Point mutations in a nanobody against a Micromonospora DUF6966 protein

The starting design is a 112-residue nanobody (VHH) that cannot be placed with confidence on its target, a DUF6966 domain-containing protein from Micromonospora. All structures and binding effects described here are predicted by computation, and none has been measured.

Target sequence, possibly one domain of the protein: MADAADPLFDHRLRELASALEELAHLLLNNGAQDWSTWVERILSDLKRYDAGTLDRLLGAYRGMGSFNDLVVGSWSPGPTPTGVREANDRLAALRERCYTLASYLRGELRRP

Starting design: EVQLVESGGGLVQAGGSLRLSCVASGIDIDDDIVAWYRQPPGNERDWVATIVGRSTRYADSVKGRFTVSRDNAKNTLYLQMNSLEPEDTATYYCWDYDEEIWGQGTLVTVSS

Folding the sequences together gives this model.
Amino acid sequence: MADAADPLFDHRLRELASALEELAHLLLNNGAQDWSTWVERILSDLKRYDAGTLDRLLGAYRGMGSFNDLVVGSWSPGPTPTGVREANDRLAALRERCYTLASYLRGELRRP
Amino acid sequence: EVQLVESGGGLVQAGGSLRLSCVASGIDIDDDIVAWYRQPPGNERDWVATIVGRSTRYADSVKGRFTVSRDNAKNTLYLQMNSLEPEDTATYYCWDYDEEIWGQGTLVTVSS
């Protein structure tokens, strides 16, 4: 993460961190602990302004079998089928939000 | 220098089995998103399987026949391939999403 004196950049960065935190909780609560742990590592690196973090996150959206097409609760001990549907709807929304924010932030860091 | 090296490919009859290995050096793949891809002759690379932690996902075409696993002590990713079919003929690659590196590949030929 480069110099970020722009208040909008800082706001979007905090929004991304918040979305990742919600995403990690959602994944953990729905039996995807290993994916949740991976998201927590991304969040930790983001908070430390690790320069490669946005690329690492966006790389996980590449193609089939990546983070981009992950679903939870094909089998889940707790929730009903409706609960699984709601969890996956929220997962899709959070994943899209993280992608949009990360793409914006990476674009800002790459401007000449 | 970061490297992924695949091995275990060869010629096998339809219905047979093979186990592929991908040894990582220069990095620790324990917590990374890692995957197997394959490139059939004259075709594009196709996703096969992904592992993060102990969570695994598979392409529909290989579900029930292939198993991905990891040995953290050996820093090695495995692909167990059973009930092989001629359409499984391809060069198989391992990929680390976090490091964005490919191995050099190992050829699997399935004869009818």
């Amino acid at each position: 993460m480069a110099d970020a004196a722009d208040p909008l950049f800082d706001h979007r960065l905090r929004e991304l961190a918040s979305a990742l935190e919600e995403l990690a909780h959602l994944l953990l609560n729905n039996g995807a602990q290993d994916w949740s742990t991976w998201v927590e590592r991304i969040l930790s690196d983001l908070k430390r302004y690790d320069a490669g973090t946005l690329d690492r996150l966006l790389g996980a959206y590449r193609g089939m079998g990546s983070f981009n097409d992950l679903v939870v609760g094909s089998w889940s001990p707790g929730p009903t089928p409706t609960g699984v549907r709601e969890a996956n709807d929220r997962l899709a929304a959070l994943r899209e939000r993280c992608y949009t924010l990360a793409s914006y932030l990476r674009g800002e860091l790459r401007r000449p | 220098e970061v490297q992924l090296v695949e091995s275990g490919g060869g010629l096998v009859q339809a219905g047979g089995s093979l186990r592929l290995s991908c040894v990582a050096s220069g990095i620790d793949i324990d917590d990374d998103i890692v995957a197997w891809y394959r490139q059939p002759p004259g075709n594009e690379r196709d996703w096969v399987a992904t592992i993060v932690g102990r969570s695994t996902r598979y392409a529909d075409s290989v579900k029930g026949r292939f198993t991905v696993s990891r040995d953290n002590a050996k820093n090695t990713l495995y692909l167990q391939m059973n009930s092989l079919e001629p359409e499984d003929t391809a060069t198989y690659y391992c990929w680390d999403y976090d490091e964005e590196i490919w191995g050099q590949g190992t050829l699997v030929t399935v004869s009818s």

Residues are numbered sequentially along each chain, without an antibody numbering scheme. Each design is made from, and compared with, the parent sequence, meaning the best design up to that point.

Design 1. R57M replaces an arginine in the binder's CDR2, whose contacts cannot be assigned in the uncertain starting complex. The result is predicted to be a better binder than the parent sequence. M57 packs against target W35 and G65, which suggests that a flexible, uncharged side chain suits this patch of aromatic ring and backbone. The mutation is carried forward.

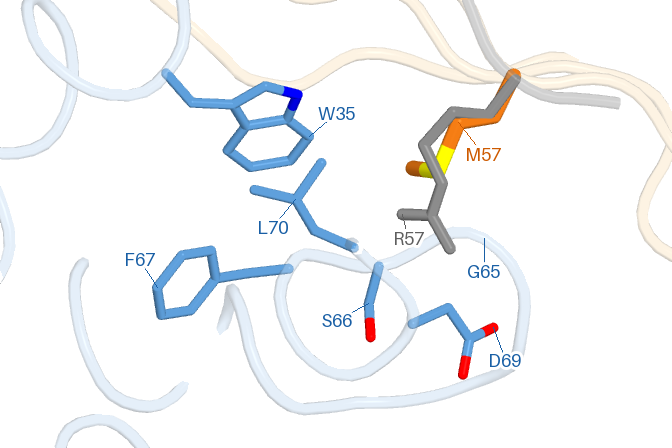
R57M with target W35, G65, S66 and D69, showing the old side chain in gray, the new one in orange and target residues in blue. In every panel, a dashed line is a polar contact in that particular model; a bond that most other predictions lack is treated as absent in the text.

Design 2. I33P changes a CDR1 isoleucine that rests on target W35 and W38. In terms of predicted binding, it is a large step backward from the parent sequence. The nanobody no longer has a reliable placement. Proline probably both covers the tryptophans less well and constrains the loop backbone, and the binder keeps I33.

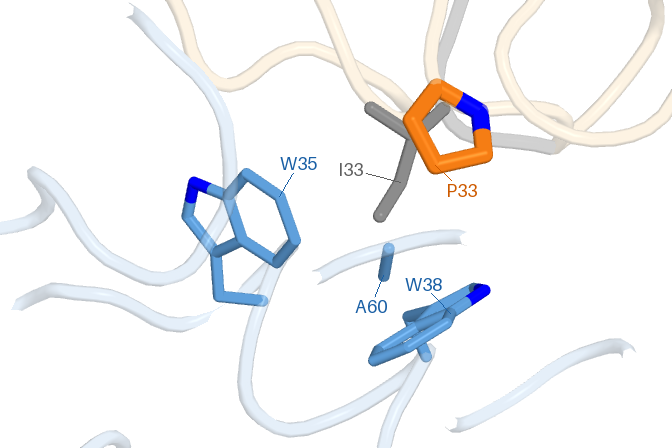
I33P with target W35, W38 and A60.

Design 3. V52L lengthens a CDR2 side chain that touches target W35. The change is predicted to help binding. L52 contacts target D34 and W38 as well as W35, and binder S55 moves its hydrogen bond from target D34 to W35. The extra carbon appears to let one hydrophobic residue span both tryptophans. L52 joins M57 in the parent sequence.

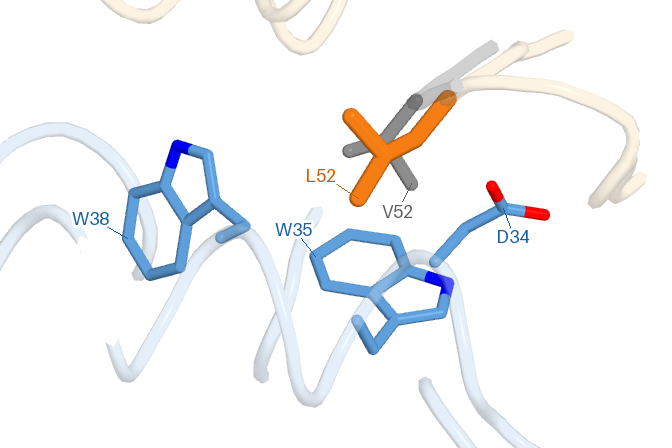
V52L with target D34, W35 and W38.

Design 4. M57L alters the CDR2 methionine, which now lies against target W35, G65 and D69. With this mutation, modelled binding drops sharply. L57 only grazes target W35, G65 and S66. Hydrophobicity alone seems insufficient here, since the shorter, branched leucine probably cannot follow the surface as methionine does. M57 stays in the binder.

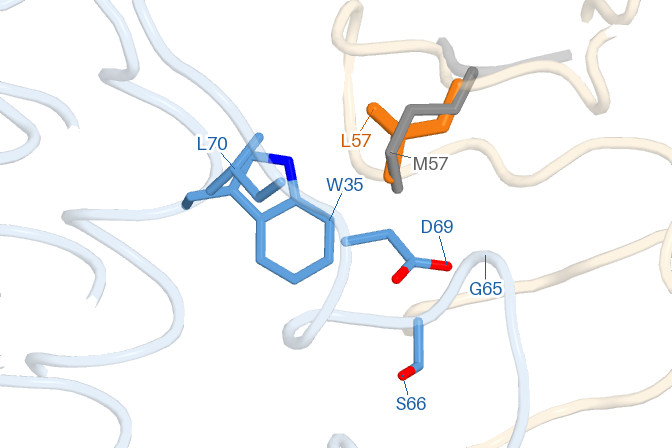
M57L with target W35, G65, S66 and D69.

Design 5. M57Y puts an aromatic ring in place of the same methionine, beside target W35, G65 and D69. This design is expected to be a far poorer binder than the parent sequence and is set aside. Its complex is too uncertain for contacts to be read. Taken with the leucine result, it suggests that the site needs a slender, flexible chain.

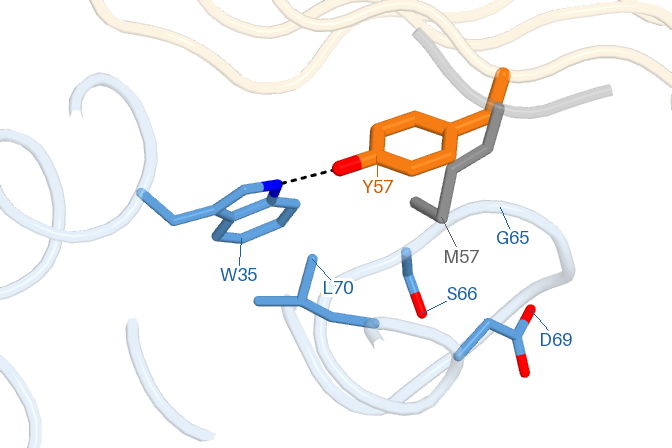
M57Y with target W35, G65, S66 and D69.

Design 6. Y97H changes a CDR3 tyrosine that hydrogen-bonds to the backbone of target M64 and leans on target S66. In terms of computed binding, it is a step backward. H97 contacts a different stretch, target R56, G59 and A60, and hydrogen-bonds to their backbone. These helix contacts apparently do not make up for leaving the target loop, so the tyrosine is retained.

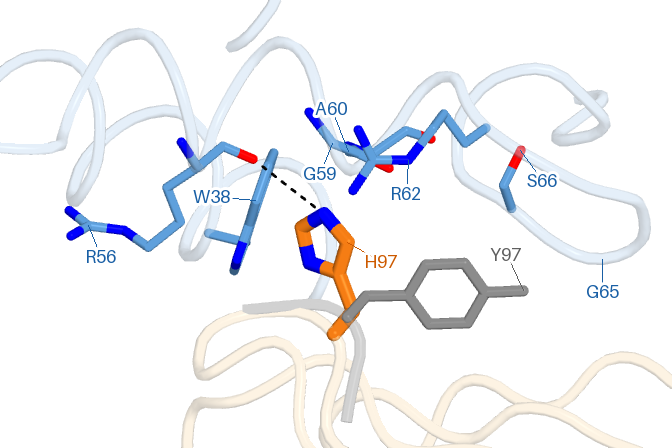
Y97H with target R56, G59, A60 and S66.

Design 7. D31L replaces a CDR1 aspartate whose backbone hydrogen-bonds to target R41. The change is predicted to be neutral for binding. L31 keeps that bond and adds packing against R41, while binder D98 gains packing on target W38. The backbone bond needs no particular side chain, and the added contact may offset the lost charge. The parent sequence is unchanged.

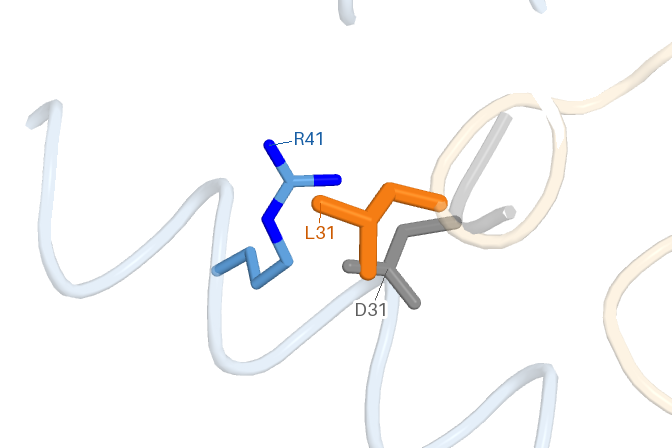
D31L with target R41.

Design 8. D32R reverses the charge of a CDR1 aspartate that forms a salt bridge with target R41. Binding to the target falls in the model. R32 finds no lasting partner. The likely cause is that an attractive pair has been traded for two nearby positive charges, and the mutation is dropped.

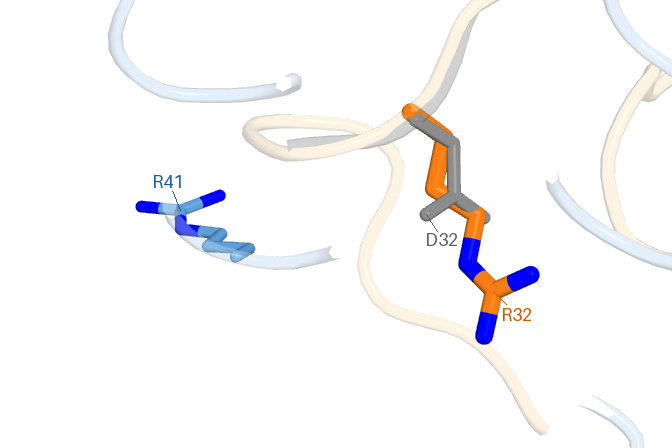
D32R with target R41.

Design 9. D98Y replaces a CDR3 aspartate that has a hydrogen bond to target W38, a salt bridge with target R41 and packing against target R56. The design is predicted to be a poorer binder than the parent sequence. Y98 lies against target D55 and R56 without either polar interaction. Binder I33 gains contact with target A60 and binder E100 with target R62, while binder L52 leaves target D34. The bulky ring may shift the interface without repaying the lost bonds, and it is not kept.

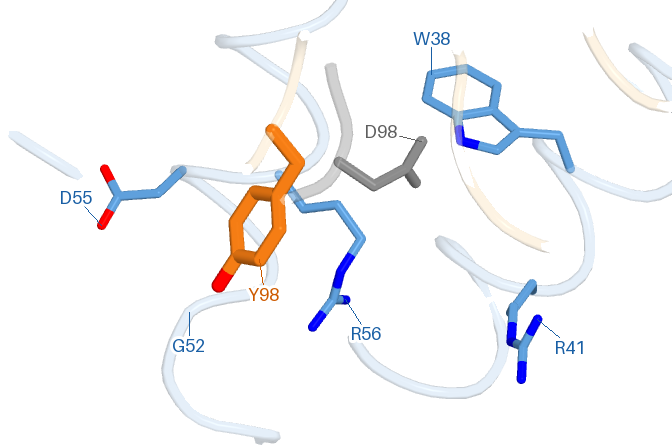
D98Y with target W38, R41, D55 and R56.

Design 10. G53S adds a side chain to a CDR2 glycine that only brushes target D34. In terms of predicted binding, it is a loss relative to the parent sequence. S53 packs against and hydrogen-bonds to D34, and binder S55 switches its hydrogen bond from target W35 back to D34. That switch, or the loss of glycine's backbone freedom, may outweigh the new bond. The glycine remains.

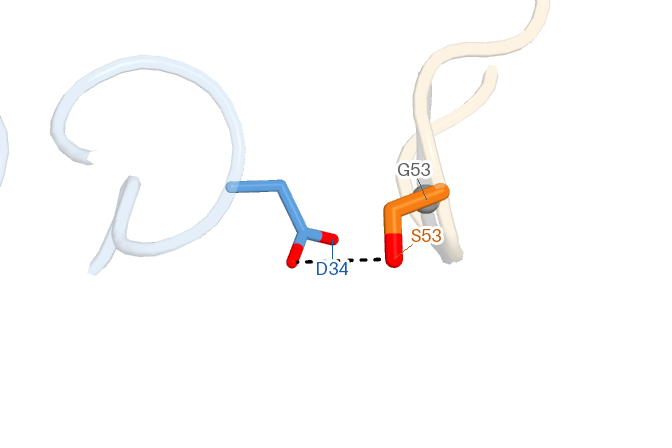
G53S with target D34.

Design 11. T50D changes a CDR2 threonine that sits against target G65 and hydrogen-bonds to its backbone. The change is predicted to hurt binding severely and is discarded. No dependable arrangement of the complex emerges, so the reason must be inferred from chemistry. Aspartate lacks threonine's hydroxyl donor and would bring a charge that is costly to bury against backbone.

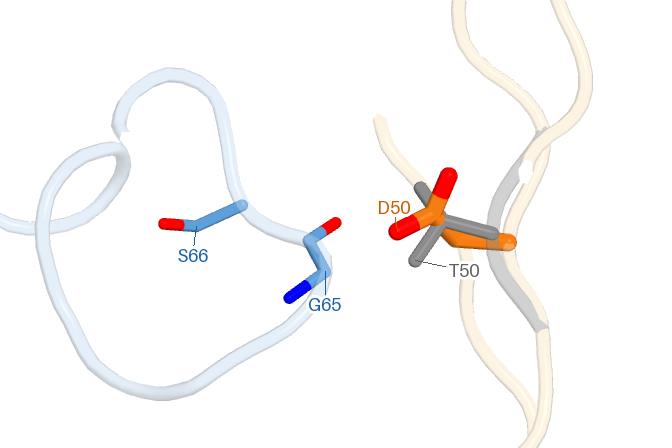
T50D laid onto the parent sequence's pose, with target G65 and S66.

Design 12. E100A trims a CDR3 glutamate that forms a salt bridge with target R62. With this mutation, modelled binding rises. A100 makes no persistent target contact, but binder D98 gains a salt bridge with target R56. Removing the glutamate may let CDR3 settle into a more favorable charge pairing. The parent sequence now carries R57M, V52L and E100A.

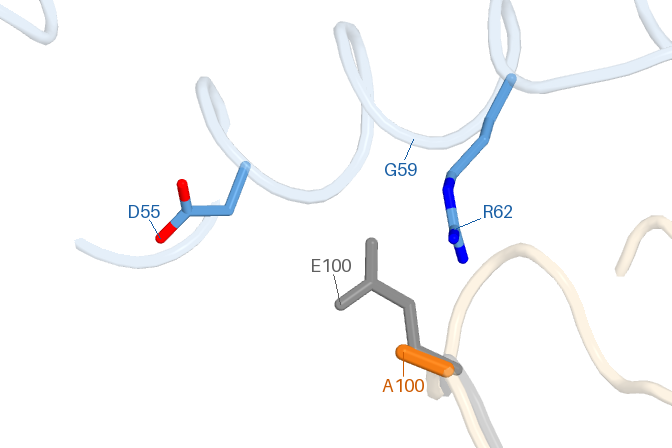
E100A with target D55, G59 and R62.

Design 13. Y97H is repeated on the new parent sequence, where the tyrosine still bonds to the backbone of target M64 and touches target S66. The result is expected to be a far poorer binder. This time H97 makes only a glancing contact with target G59. Histidine loses the link to the target loop in both backgrounds, probably because it lacks the reach of the tyrosine hydroxyl. The binder keeps Y97.

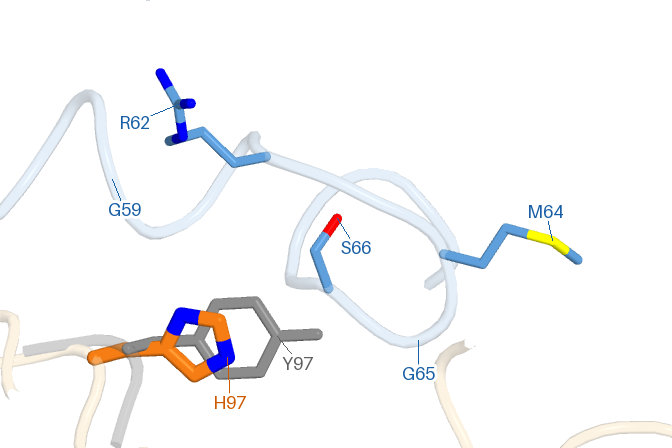
Y97H with target G59, M64 and S66.

Design 14. I33L moves the branch point of the CDR1 side chain that covers target W35 and W38. In terms of computed binding, it is a major step backward. L33 touches both tryptophans and adds target A60, but binder D31 loses a salt bridge with target R41. Binder S55 and Y97 also lose their hydrogen bonds to target W35 and the M64 backbone, respectively. Isoleucine is retained, and its exact shape appears to keep the wider interface aligned.

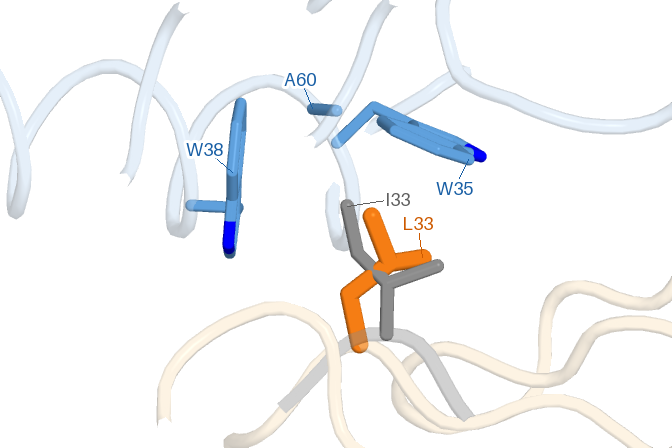
I33L with target W35, W38 and A60.

Design 15. M57R restores the original CDR2 arginine where methionine contacts target W35 and G65. The change is predicted to hurt binding greatly. R57 packs against target G65 and D69, hydrogen-bonds to the backbone of S66 and D69, and forms a salt bridge with D69. However, it leaves target W35, and binder S55 also moves from W35 to target D34. The polar contacts seem a poor exchange for covering the tryptophan, so methionine stays.

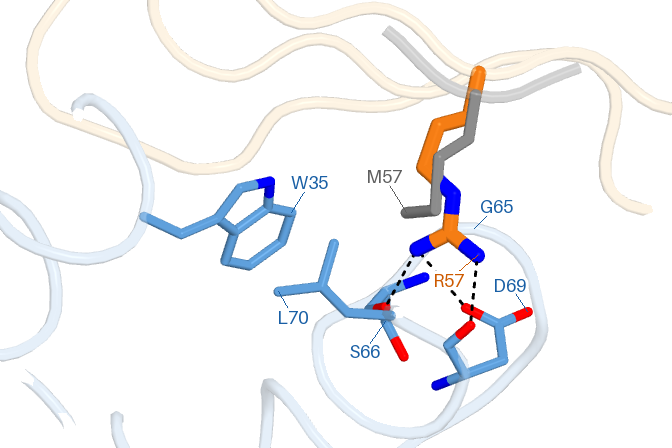
M57R with target W35, G65, S66 and D69.

Design 16. W95Q replaces a CDR3 tryptophan in marginal contact with target R62. Modelled binding holds steady. Q95 has no stable target contact. Binder W47 and T50 gain hydrogen bonds to the backbone of target M64, and binder M57 reaches target L70, but binder D98 loses its salt bridge with target R56. These shifts may cancel, and the mutation is not adopted.

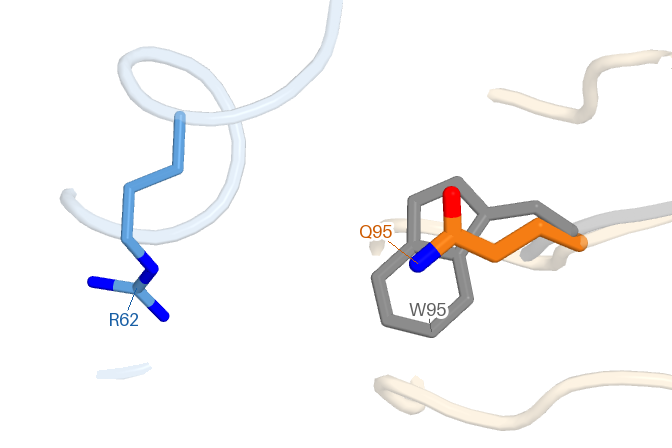
W95Q with target R62.

Design 17. D98I replaces the CDR3 aspartate, which now hydrogen-bonds to target W38 and meets target R56 through packing and a salt bridge. The design is predicted to bind on par with the parent sequence. I98 packs against both residues, and its backbone hydrogen-bonds to target R62. Binder Y97 adds packing and a backbone hydrogen bond to R62, and binder I33 reaches target A60. Isoleucine seems to compensate for the lost polar bonds where the larger tyrosine does not. The parent sequence stands.

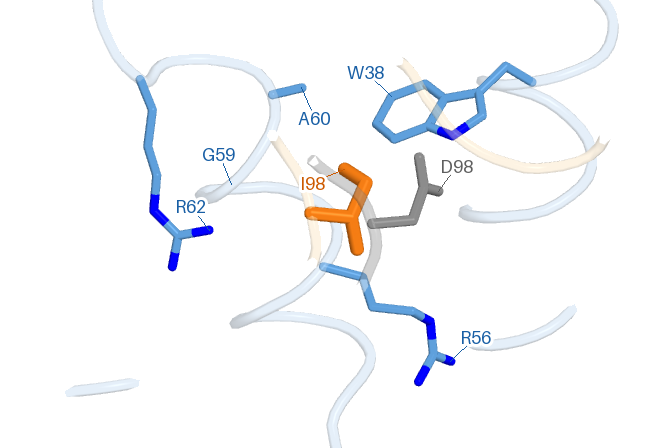
D98I with target W38, R56, A60 and R62.

The best sequence overall is design 12, which combines V52L, R57M and E100A. It is predicted to bind far better than the starting design, and its interface is modelled with moderate confidence.

Final design: EVQLVESGGGLVQAGGSLRLSCVASGIDIDDDIVAWYRQPPGNERDWVATILGRSTMYADSVKGRFTVSRDNAKNTLYLQMNSLEPEDTATYYCWDYDEAIWGQGTLVTVSS

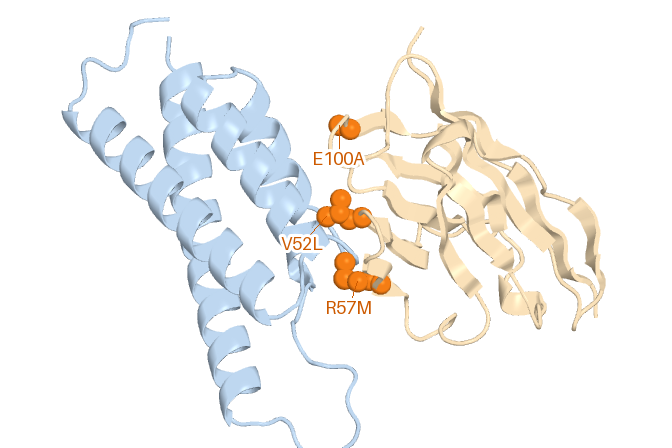
The whole final complex, with the target in pale blue, the binder in pale orange and the side chains changed by V52L, R57M and E100A as orange spheres.

The predictions favor a binder that covers target W35 and W38 with hydrophobic side chains of specific shape: isoleucine at binder position 33, leucine at 52 and unbranched methionine at 57. They also favor hydroxyl-bearing residues, binder T50 and Y97, that hydrogen-bond to the backbone of the target loop at G65 and M64, with framework W47 packed alongside. Binder S55 bonds to target W35, the backbone of binder R54 bonds to target D34, and glycine is preferred to serine at binder position 53.

Near the target's arginines, the preferred charge depends on position. Aspartate is favored over arginine at binder position 32, although the final salt bridge to target R41 comes from binder D31, a position that tolerates leucine in an earlier background. Binder position 98 accepts aspartate or isoleucine against target W38 and R56, position 100 does better with alanine than glutamate, and position 95 tolerates glutamine. The predictions argue against proline or leucine at binder position 33, aspartate at 50, leucine, tyrosine or arginine at 57, histidine at 97 and tyrosine at 98. More generally, they disfavor new polar contacts that come at the expense of target W35 or the backbone bond to target M64.